Asp74 gives this site its character: an acid on a target helix, one turn before the nonpolar Leu78, so charge and grease lie side by side. Nearby, the target's helix also offers Glu70, His71, Val75 and Gln77, while a loop running from Leu20 to Val24 presents Pro21, Asn22 and Gly23. Asn38 and Pro39 come from another loop, and Arg87 adds a positive charge at the edge.

The target is a DUF3168 domain-containing protein from Streptomyces. The binder is a nanobody, a single antibody domain that makes contact mostly through three loops, CDR1 to CDR3. Every structure and every verdict on binding here is computed; nothing has been measured in the laboratory.

Target sequence: MPPVFPDVEAMVIDFLRDRLPNGVEFGTFVPHEYDGANPFVVVHRIGGFMNWPALDNATVEIEVWSDSREHGHDVAQLVVSELMGTRLTGQPFARVVVIAGLVYMVEDVTELSQWVSTYQISVRPERG

Starting nanobody sequence: EVQLVESGGGLVQAGGSLRLSCVASGIGANVDFMAWYRQPPGNERDWVATILRSLTMYADSVKGRFTVSRDNAKNTLYLQMNSLEPEDTATYYCWDVFKDIWGQGTLVTVSS

Co-folded model of the target and the binder:
């Protein structure tokens, strides 16, 4: 049977949702009417490479959106802390490496705040 | 090392108010990143409120009635509960998000 790799974006979203407190929202894009009141974590796979058939090494960008630089930073620090493995039990990834630490941006049109970080996240196949 | 102790629960009539406290103690204790959850009798824990320093977020069922706050000098987290309803009856727990530590809980009973 050929290996099948999991959807890394979904996997990261589920991991973070289980570890971050309720109130923080997650997805692969912000809703079109997003106002920034509740922090929103966007997970994008932006690239990567495969070590076929053993590993999928995804390049994953995570954006923390909100209406406040300070609130966004606090949530973004939680995201970094969870992905870097402060709690080791139950984490599903073969490896997580920070490619770029937190960078602050302001979205041009909405002026909403963004804290962006980038990771290499390696996953094993679901069947293999 | 860090311990959380909730207090302030009790019996209150519907429409009444109650303030819960959660005291964090031990080396490295703080109340910067905290949440309140509750467990109604015979049910799973439900989210009530989250406080991440100055950011506060509430479950829809309690928004406008409950207020979370903290006193950093006392390492104490508070939950002010107003306009209580029988559906608010539960054991209330505080949770330290970074340390993944729960308190023992404090029982709130709201009579009709």
């Amino acid at each position: 049977m050929p290996p099948v790799f999991p959807d890394v974006e979904a996997m990261v979203i589920d991991f973070l949702r289980d570890r971050l407190p309720n109130g923080v929202e997650f997805g692969t894009f912000v809703p079109h009417e997003y106002d920034g009141a509740n922090p929103f974590v966007v997970v994008h796979r932006i690239g990567g490479f495969m070590n076929w058939p053993a590993l999928d090494n995804a390049t994953v960008e995570i954006e923390v959106w909100s209406d406040s630089r300070e609130h966004g930073h606090d949530v973004a620090q939680l995201v970094v802390s969870e992905l870097m493995g402060t709690r080791l039990t139950g984490q599903p990834f073969a490896r997580v490496v920070v490619i770029a630490g937190l960078v602050y941006m302001v979205e041009d049109v909405t002026e909403l705040s963004q804290w962006v970080s980038t990771y290499q996240i390696s996953v094993r196949p679901e069947r293999g | 090392e860090v311990q959380l102790v909730e207090s302030g629960g009790g019996l209150v009539q519907a429409g009444g108010s109650l303030r819960l406290s959660c005291v964090a103690s031990g080396i490295g204790a703080n109340v910067d990143f905290m949440a309140w959850y509750r467990q109604p009798p015979g049910n799973e824990r439900d989210w009530v409120a989250t406080i991440l320093r100055s950011l506060t977020m509430y479950a829809d069922s309690v928004k406008g009635r409950f207020t979370v706050s903290r006193d950093n000098a006392k390492n104490t987290l508070y939950l002010q509960m107003n306009s209580l309803e029988p559906e608010d009856t539960a054991t209330y727990y505080c949770w330290d998000v970074f340390k993944d530590i729960w308190g023992q809980g404090t029982l709130v009973t709201v009579s009709s």

Residues are numbered sequentially along each chain, not by an antibody scheme. The starting design is the first baseline. In its model, the binder's Phe33 (CDR1) packs on Asp74 and Leu78, while CDR2 supplies Thr50, Leu52, Arg53, Ser54, Leu55 and Met57. CDR3 adds Trp95, Val97, Phe98 and Asp100, and the framework residues Tyr37 and Trp47 meet the target's Asn22.

### Trial 1: R53G

Arg53, in the binder's CDR2, becomes glycine. R53G is predicted to be severely damaging, and the baseline stands. Arg53 packs on the target's Asp74 and forms a salt bridge with it. With Gly53, the model no longer settles on a reliable placement, so no new contacts can be read. The likely reason is that glycine has no side chain with which to meet Asp74.

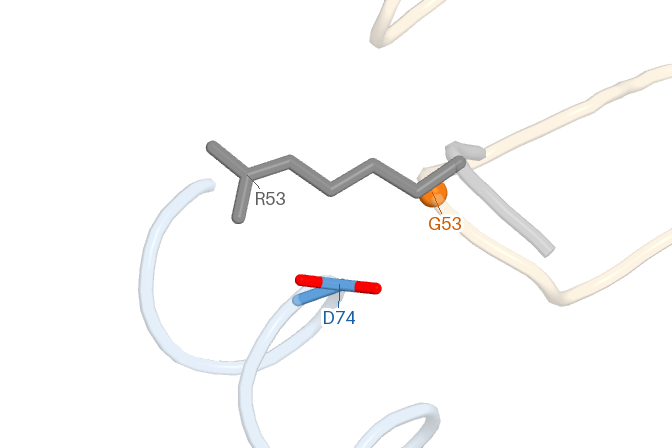
R53G in close-up, with the old side chain gray, the new residue orange and the target's Asp74 blue. Here and below, any dashes link polar atoms that lie close in one sampled model; the text follows the consensus of the predictions, so the two can differ.

### Trial 2: F33Y

Phe33, in CDR1, becomes tyrosine, a change that adds one hydroxyl to the ring. The variant is a poorer predicted binder than the baseline, which is kept. Phe33 packs on the target's Asp74 and Leu78; the position of Tyr33 cannot be trusted in the new model. Since the aromatic ring is retained, the added polarity beside Leu78 is the probable cost.

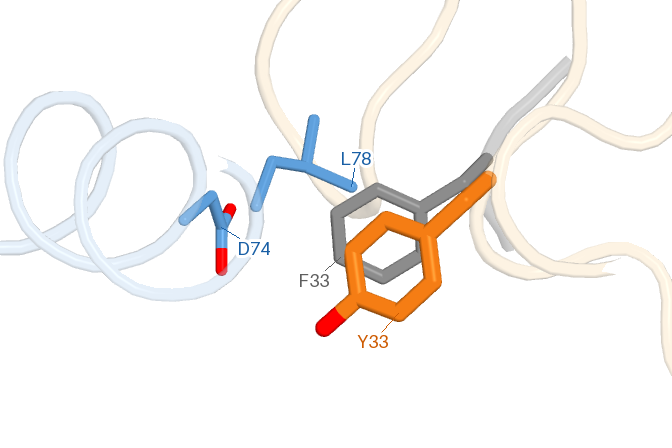
F33Y in close-up, with the target's Asp74 and Leu78.

### Trial 3: L55S

Leu55, near the middle of CDR2, becomes serine. The calculation strongly disfavors L55S, and the baseline is unchanged. Leu55 packs on the target's Pro39 and His71, linking a loop to a helix. No dependable arrangement emerges for Ser55. Serine is smaller and polar, so it probably cannot replace the nonpolar surface that leucine lays against Pro39.

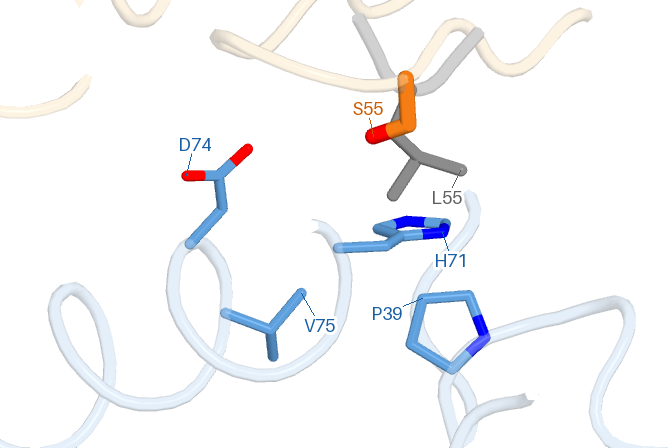
L55S in close-up, with the target's Pro39, His71, Asp74 and Val75.

### Trial 4: T50R and L52F

Two CDR2 residues change together: Thr50 becomes arginine and Leu52 becomes phenylalanine. The pair is expected to reduce affinity greatly, so the baseline remains. Thr50 packs on the target's Pro21 and its side chain hydrogen-bonds to the backbone of Asn22, while Leu52 packs on Leu78. The variant's model gives no trustworthy view of either new residue. Both substitutions add bulk, which may be more than this contact can hold, but the trial cannot say which one matters more.

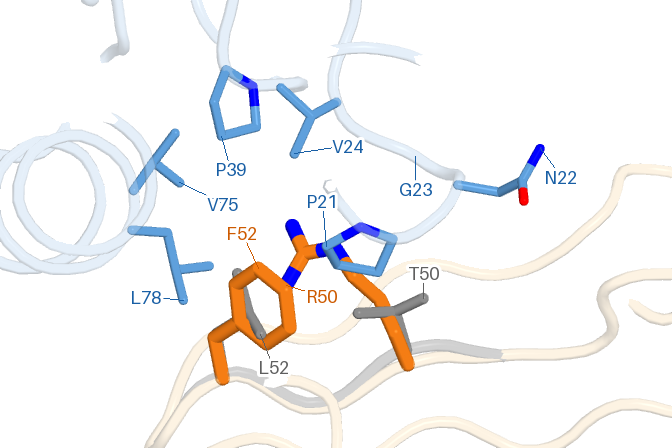
T50R and L52F laid onto the earlier design's pose, with the target's Pro21, Asn22, Gly23, Val24, Pro39, Val75 and Leu78.

### Trial 5: L52Y and L55V

Leu52 becomes tyrosine and Leu55 becomes valine, again both in CDR2. Together they are predicted to be highly harmful, and the baseline is retained. Before the change, Leu52 packs on the target's Leu78, and Leu55 on Pro39 and His71. Afterward, the predicted placement is too uncertain to interpret. One side chain grows and gains a hydroxyl while the other shrinks, so a poorer fit is plausible, though the damage cannot be assigned to either.

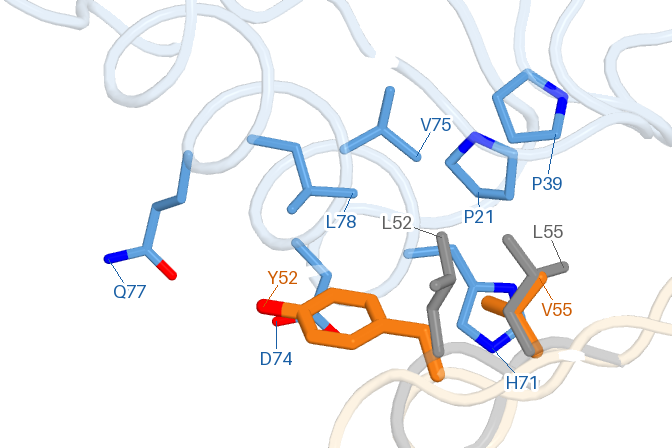
L52Y and L55V laid onto the earlier design's pose, with the target's Pro21, Pro39, His71, Asp74, Val75, Gln77 and Leu78.

### Trial 6: F98M

Phe98, in CDR3, becomes methionine. F98M is favored by the calculation and becomes the new baseline. Phe98 packs on the target's Leu78 and Ser81; Met98 keeps the Leu78 contact but gives up Ser81. Elsewhere, the binder's Tyr37 gains a hydrogen bond to the backbone of Asn22. That added bond may contribute to the improvement, since the contacts of residue 98 itself do not explain it.

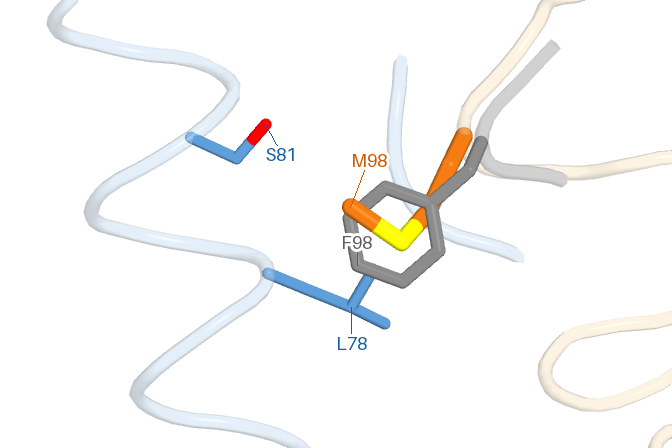
F98M in close-up, with the target's Leu78 and Ser81.

### Trial 7: F33Y and S54G

On the Met98 baseline, Phe33 becomes tyrosine and Ser54, in CDR2, becomes glycine. The combination is predicted to be severely harmful and is not carried forward. Phe33 packs on the target's Asp74 and Leu78, and Ser54 hydrogen-bonds to His71. Neither replacement has a placement firm enough to describe. Glycine lacks the hydroxyl of Ser54, a plausible loss, but F33Y was already unfavorable alone in Trial 2, so the share due to S54G stays unknown.

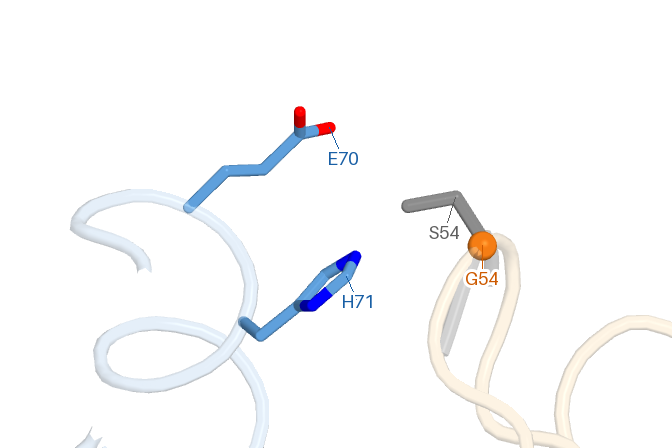
S54G in close-up, with the target's Glu70 and His71.

### Trial 8: D100V

Asp100, late in CDR3, becomes valine. The substitution is predicted to be tolerated, with essentially no change, and the baseline stays as it is. Asp100 packs on the target's Arg87, whereas Val100 only grazes it. Other contacts shift: the binder's Leu52 moves from Leu78 to Pro21, Met57 reaches Asn38, and the backbone of Met98 hydrogen-bonds to Arg87. Against these gains, Tyr37 loses its bond to the Asn22 backbone and Arg53 its packing on Asp74. Gains and losses probably offset one another.

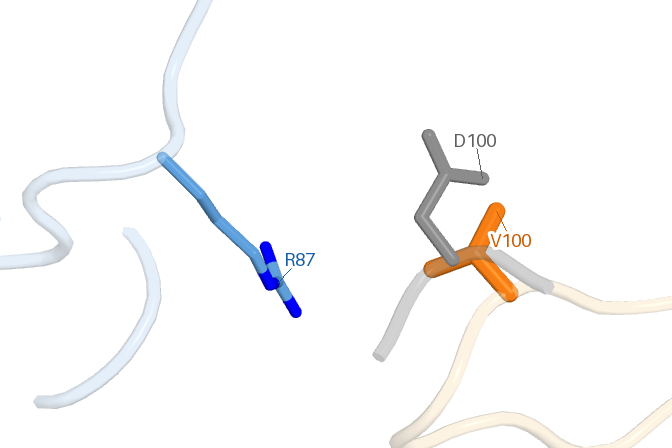
D100V in close-up, with the target's Arg87.

### Trial 9: R53I

Arg53 becomes isoleucine, exchanging a long, charged side chain for a compact nonpolar one. This variant is a better predicted binder and becomes the baseline. The salt bridge to the target's Asp74 disappears, but the backbone of Ile53 now hydrogen-bonds to that same residue. So does the backbone of Ser54, which also packs on Glu70 while giving up its bond to His71. Leu52 gains packing on Asp74. The new backbone hydrogen bonds may compensate for the missing charge.

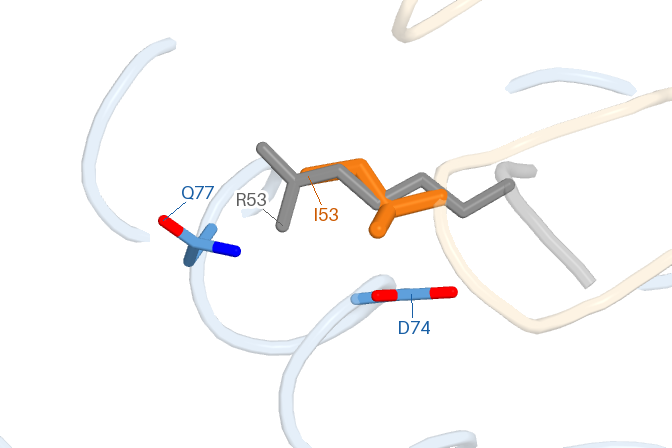
R53I in close-up, with the target's Asp74 and Gln77.

### Trial 10: T50S

Thr50 becomes serine, which keeps the hydroxyl and removes a methyl group. T50S is expected to reduce affinity sharply, and the Ile53, Met98 baseline remains. Thr50 packs on the target's Pro21 and hydrogen-bonds to the backbone of Asn22. The serine variant yields no reliable interface. Because the hydroxyl is still there, the missing methyl group, and with it some nonpolar contact on Pro21, is the likeliest cause.

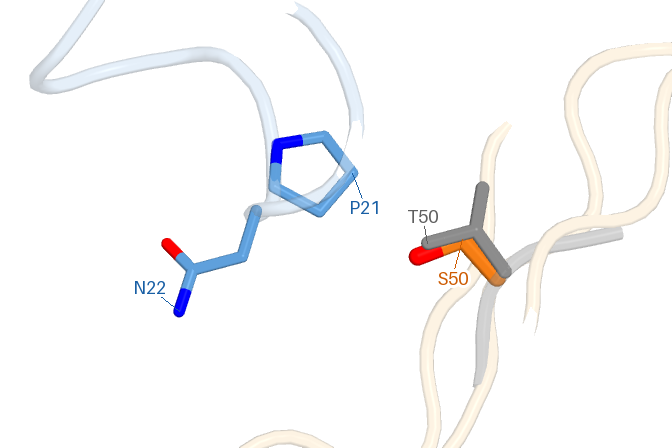
T50S in close-up, with the target's Pro21 and Asn22.

### Trial 11: L52V and D100E

Leu52 becomes valine and Asp100 becomes glutamate. As a pair they are strongly disfavored, and the baseline does not change. Leu52 packs on the target's Asp74 and Leu78; Asp100 packs on Arg87 and forms a salt bridge with it. The model leaves the position of both replacements unsettled. Glutamate preserves the negative charge, so altered side-chain length is a reasonable suspect at both positions, but this trial does not separate them.

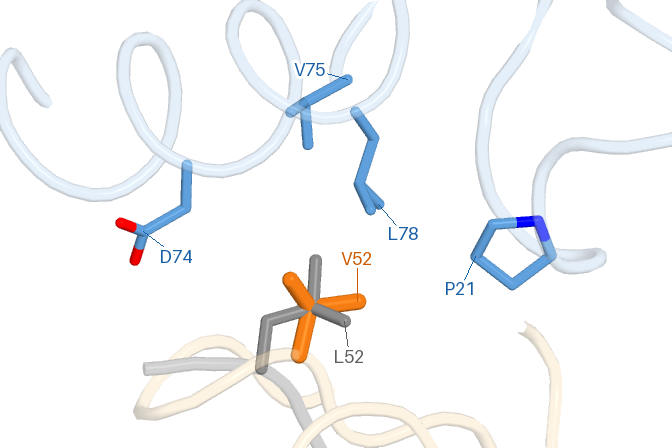
L52V in close-up, with the target's Pro21, Asp74, Val75 and Leu78.

### Trial 12: F33P

Phe33 becomes proline. F33P is predicted to be severely damaging, so the baseline holds. Phe33 packs on the target's Asp74 and Leu78, and the model offers no credible position for Pro33. Proline is nonpolar, as phenylalanine is, but it is smaller and has no aromatic ring, so it probably covers Leu78 less well.

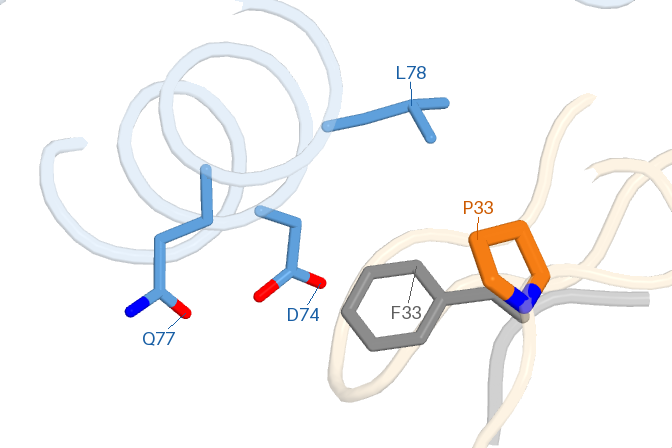
F33P in close-up, with the target's Asp74, Gln77 and Leu78.

### Trial 13: I53L

Ile53 becomes leucine, a side chain with the same atoms in a different branching pattern. The change is predicted to be highly damaging, and the baseline keeps Ile53. The backbone of Ile53 hydrogen-bonds to the target's Asp74; with Leu53, the prediction no longer defines the interface. Size and polarity are matched, which leaves side-chain shape as a possible factor. The contacts do not settle the question.

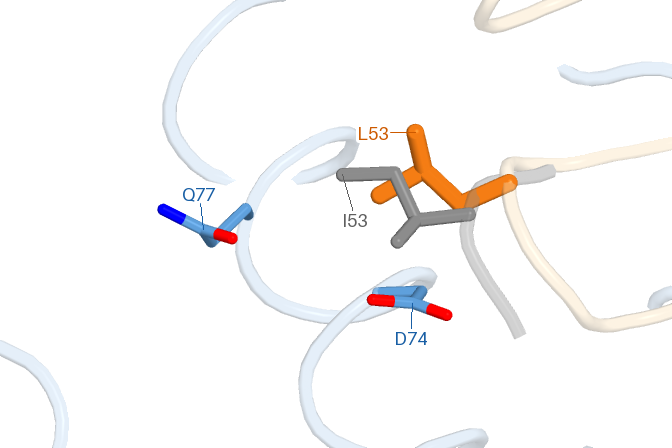
I53L in close-up, with the target's Asp74 and Gln77.

### Trial 14: I53R and M98R

Ile53 returns to arginine, and Met98 becomes arginine as well. The pair is expected to enhance affinity and forms the new baseline. Arg53 again makes a salt bridge with the target's Asp74. Met98 packs on Gln77, Leu78 and Ser81, while Arg98 lies only lightly against Gln77, Leu78 and Arg87. Tyr37 gains packing on Asn22, Leu52 on Pro21, and Ser54 recovers its hydrogen bond to His71. The backbone bond from Ser54 to Asp74 is lost, as is its packing on Glu70 and that of Leu52 on Asp74. Restored charge pairing at Asp74 may help, but the two substitutions are not separated here.

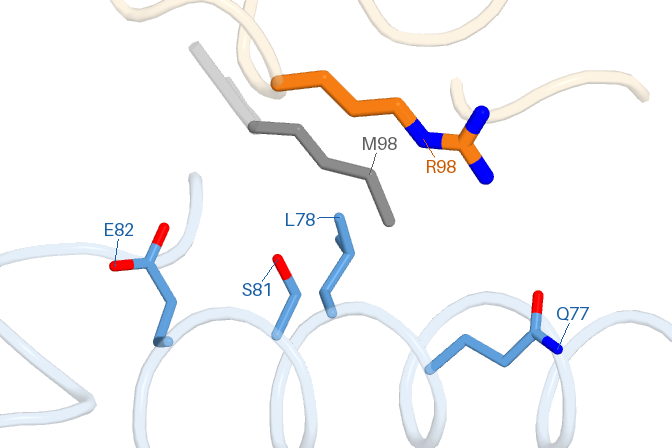
M98R in close-up, with the target's Gln77, Leu78, Ser81 and Glu82.

### Trial 15: V97A

Val97, in CDR3, becomes alanine. V97A is a poorer predicted binder, and the baseline is kept. Val97 packs on both Pro21 and Leu78 of the target, whereas Ala97 keeps only Pro21. The smaller side chain presumably leaves Leu78 less well covered.

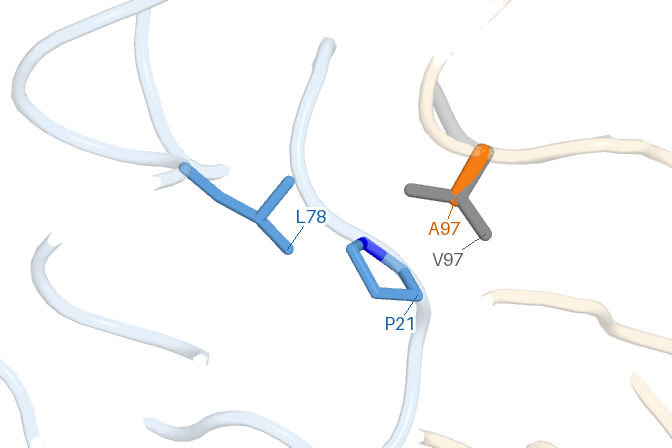
V97A in close-up, with the target's Pro21 and Leu78.

### Trial 16: M57N

Met57, toward the end of CDR2, becomes asparagine. The substitution is strongly disfavored by the calculation, and the baseline stands. Met57 packs on the target's Gly23 and Asn38. Asn57 cannot be placed with confidence. Asparagine is shorter and polar, so it probably gives up nonpolar contact that methionine provides.

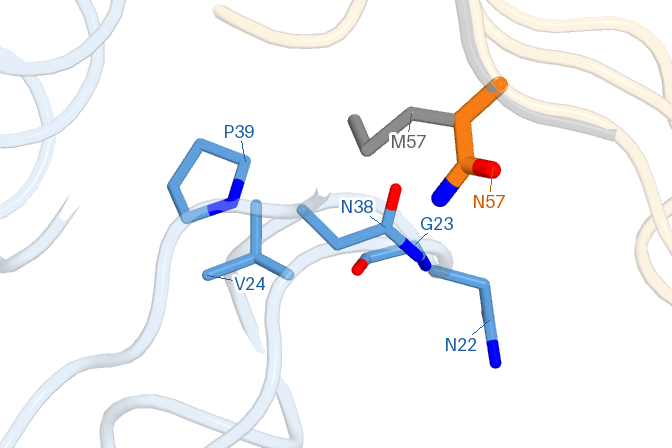
M57N laid onto the earlier design's pose, with the target's Asn22, Gly23, Val24, Asn38 and Pro39.

### Trial 17: R98L

Arg98 becomes leucine. R98L is predicted to be severely harmful, leaving the baseline in place. Arg98 touches the target only lightly, while Leu98 packs on Leu78 and Glu82. Arg53 also gains packing on Asp74, and Trp95 on Leu20. Yet Phe33 loses Asp74, Tyr37 loses its packing on Asn22, and Leu52 loses Pro21. Nonpolar leucine against the charged Glu82 is probably a poor match, and the closer contact at position 98 does not make up for the losses elsewhere.

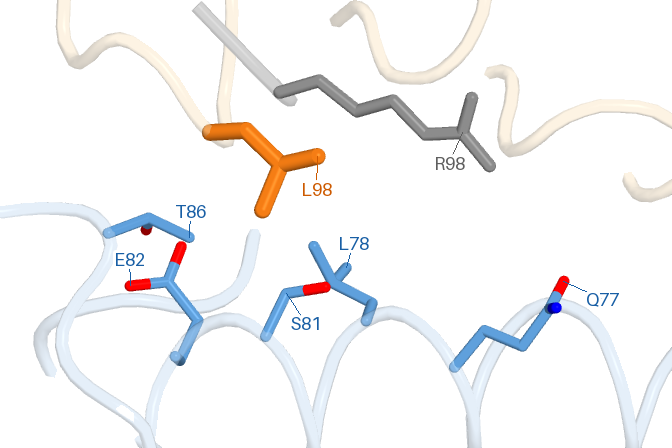
R98L in close-up, with the target's Gln77, Leu78, Ser81, Glu82 and Thr86.

### Trial 18: L52V

Leu52 becomes valine, this time alone. It is expected to reduce affinity greatly, and the baseline is unchanged. Leu52 packs on the target's Pro21; Val52 packs on Asp74 and Leu78 instead. Arg53 gains packing on Asp74 and Arg98 on Leu78, but Tyr37 no longer packs on Asn22, nor Met57 on Asn38. Valine is shorter, which may be why the Pro21 contact is lost.

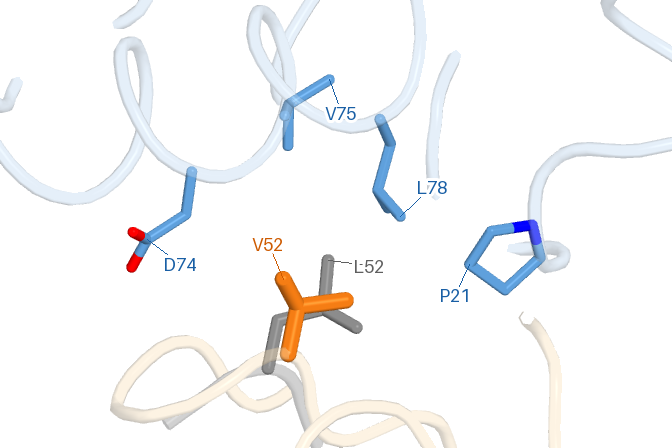
L52V in close-up, with the target's Pro21, Asp74, Val75 and Leu78.

### The overall best design

The best design is the baseline set in Trial 14, with Arg53 and Arg98. Because Arg53 is also the original residue, the design differs from the start only by F98R, and it is predicted to be a far better binder.

Final nanobody sequence: EVQLVESGGGLVQAGGSLRLSCVASGIGANVDFMAWYRQPPGNERDWVATILRSLTMYADSVKGRFTVSRDNAKNTLYLQMNSLEPEDTATYYCWDVRKDIWGQGTLVTVSS

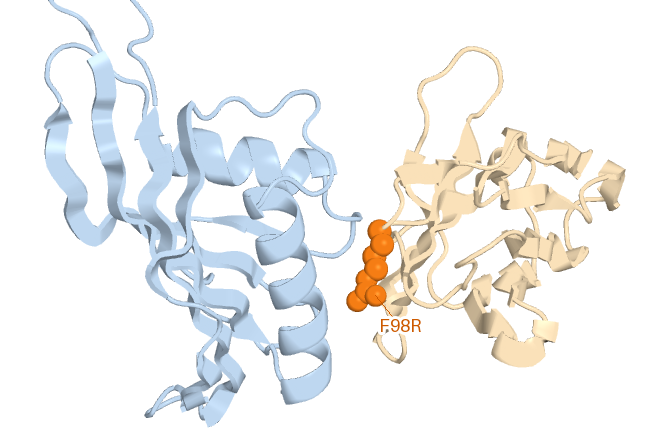
The whole final complex, with the target pale blue, the binder pale orange and the changed side chain, Arg98, as orange spheres.

### What this target wants from a binder

The predictions favor a snug, mostly nonpolar surface over the target's Pro21, Pro39 and Leu78, with polar contacts at Asn22 and Asp74. At position 33, they favor phenylalanine: both an added hydroxyl and the loss of the ring are unfavorable. Position 50 calls for threonine, whose hydroxyl alone does not seem to be enough. Position 52 favors leucine; valine fails alone, while the larger aromatic residues fail only in pairs, so their own effects remain uncertain. Leucine at 55, valine at 97 and methionine at 57 also look worth keeping, with small or polar replacements best avoided.

Position 53 resists a simple rule. Arginine can pair with Asp74, and isoleucine also serves, but glycine and leucine do not. At position 98, methionine improves on phenylalanine, and arginine gives the best design despite light contact, for reasons the contacts leave open. Leucine there is to be avoided.

Aspartate at 100 can pair with Arg87, yet valine is tolerated, so that charge appears useful rather than essential; glutamate was tried only alongside L52V. Ser54 was changed only together with Phe33, and Tyr37, Trp47 and Trp95 were never varied, so their importance is inferred from contacts alone. More contact at one position is no guarantee of a better predicted binder if it disturbs the rest of the interface.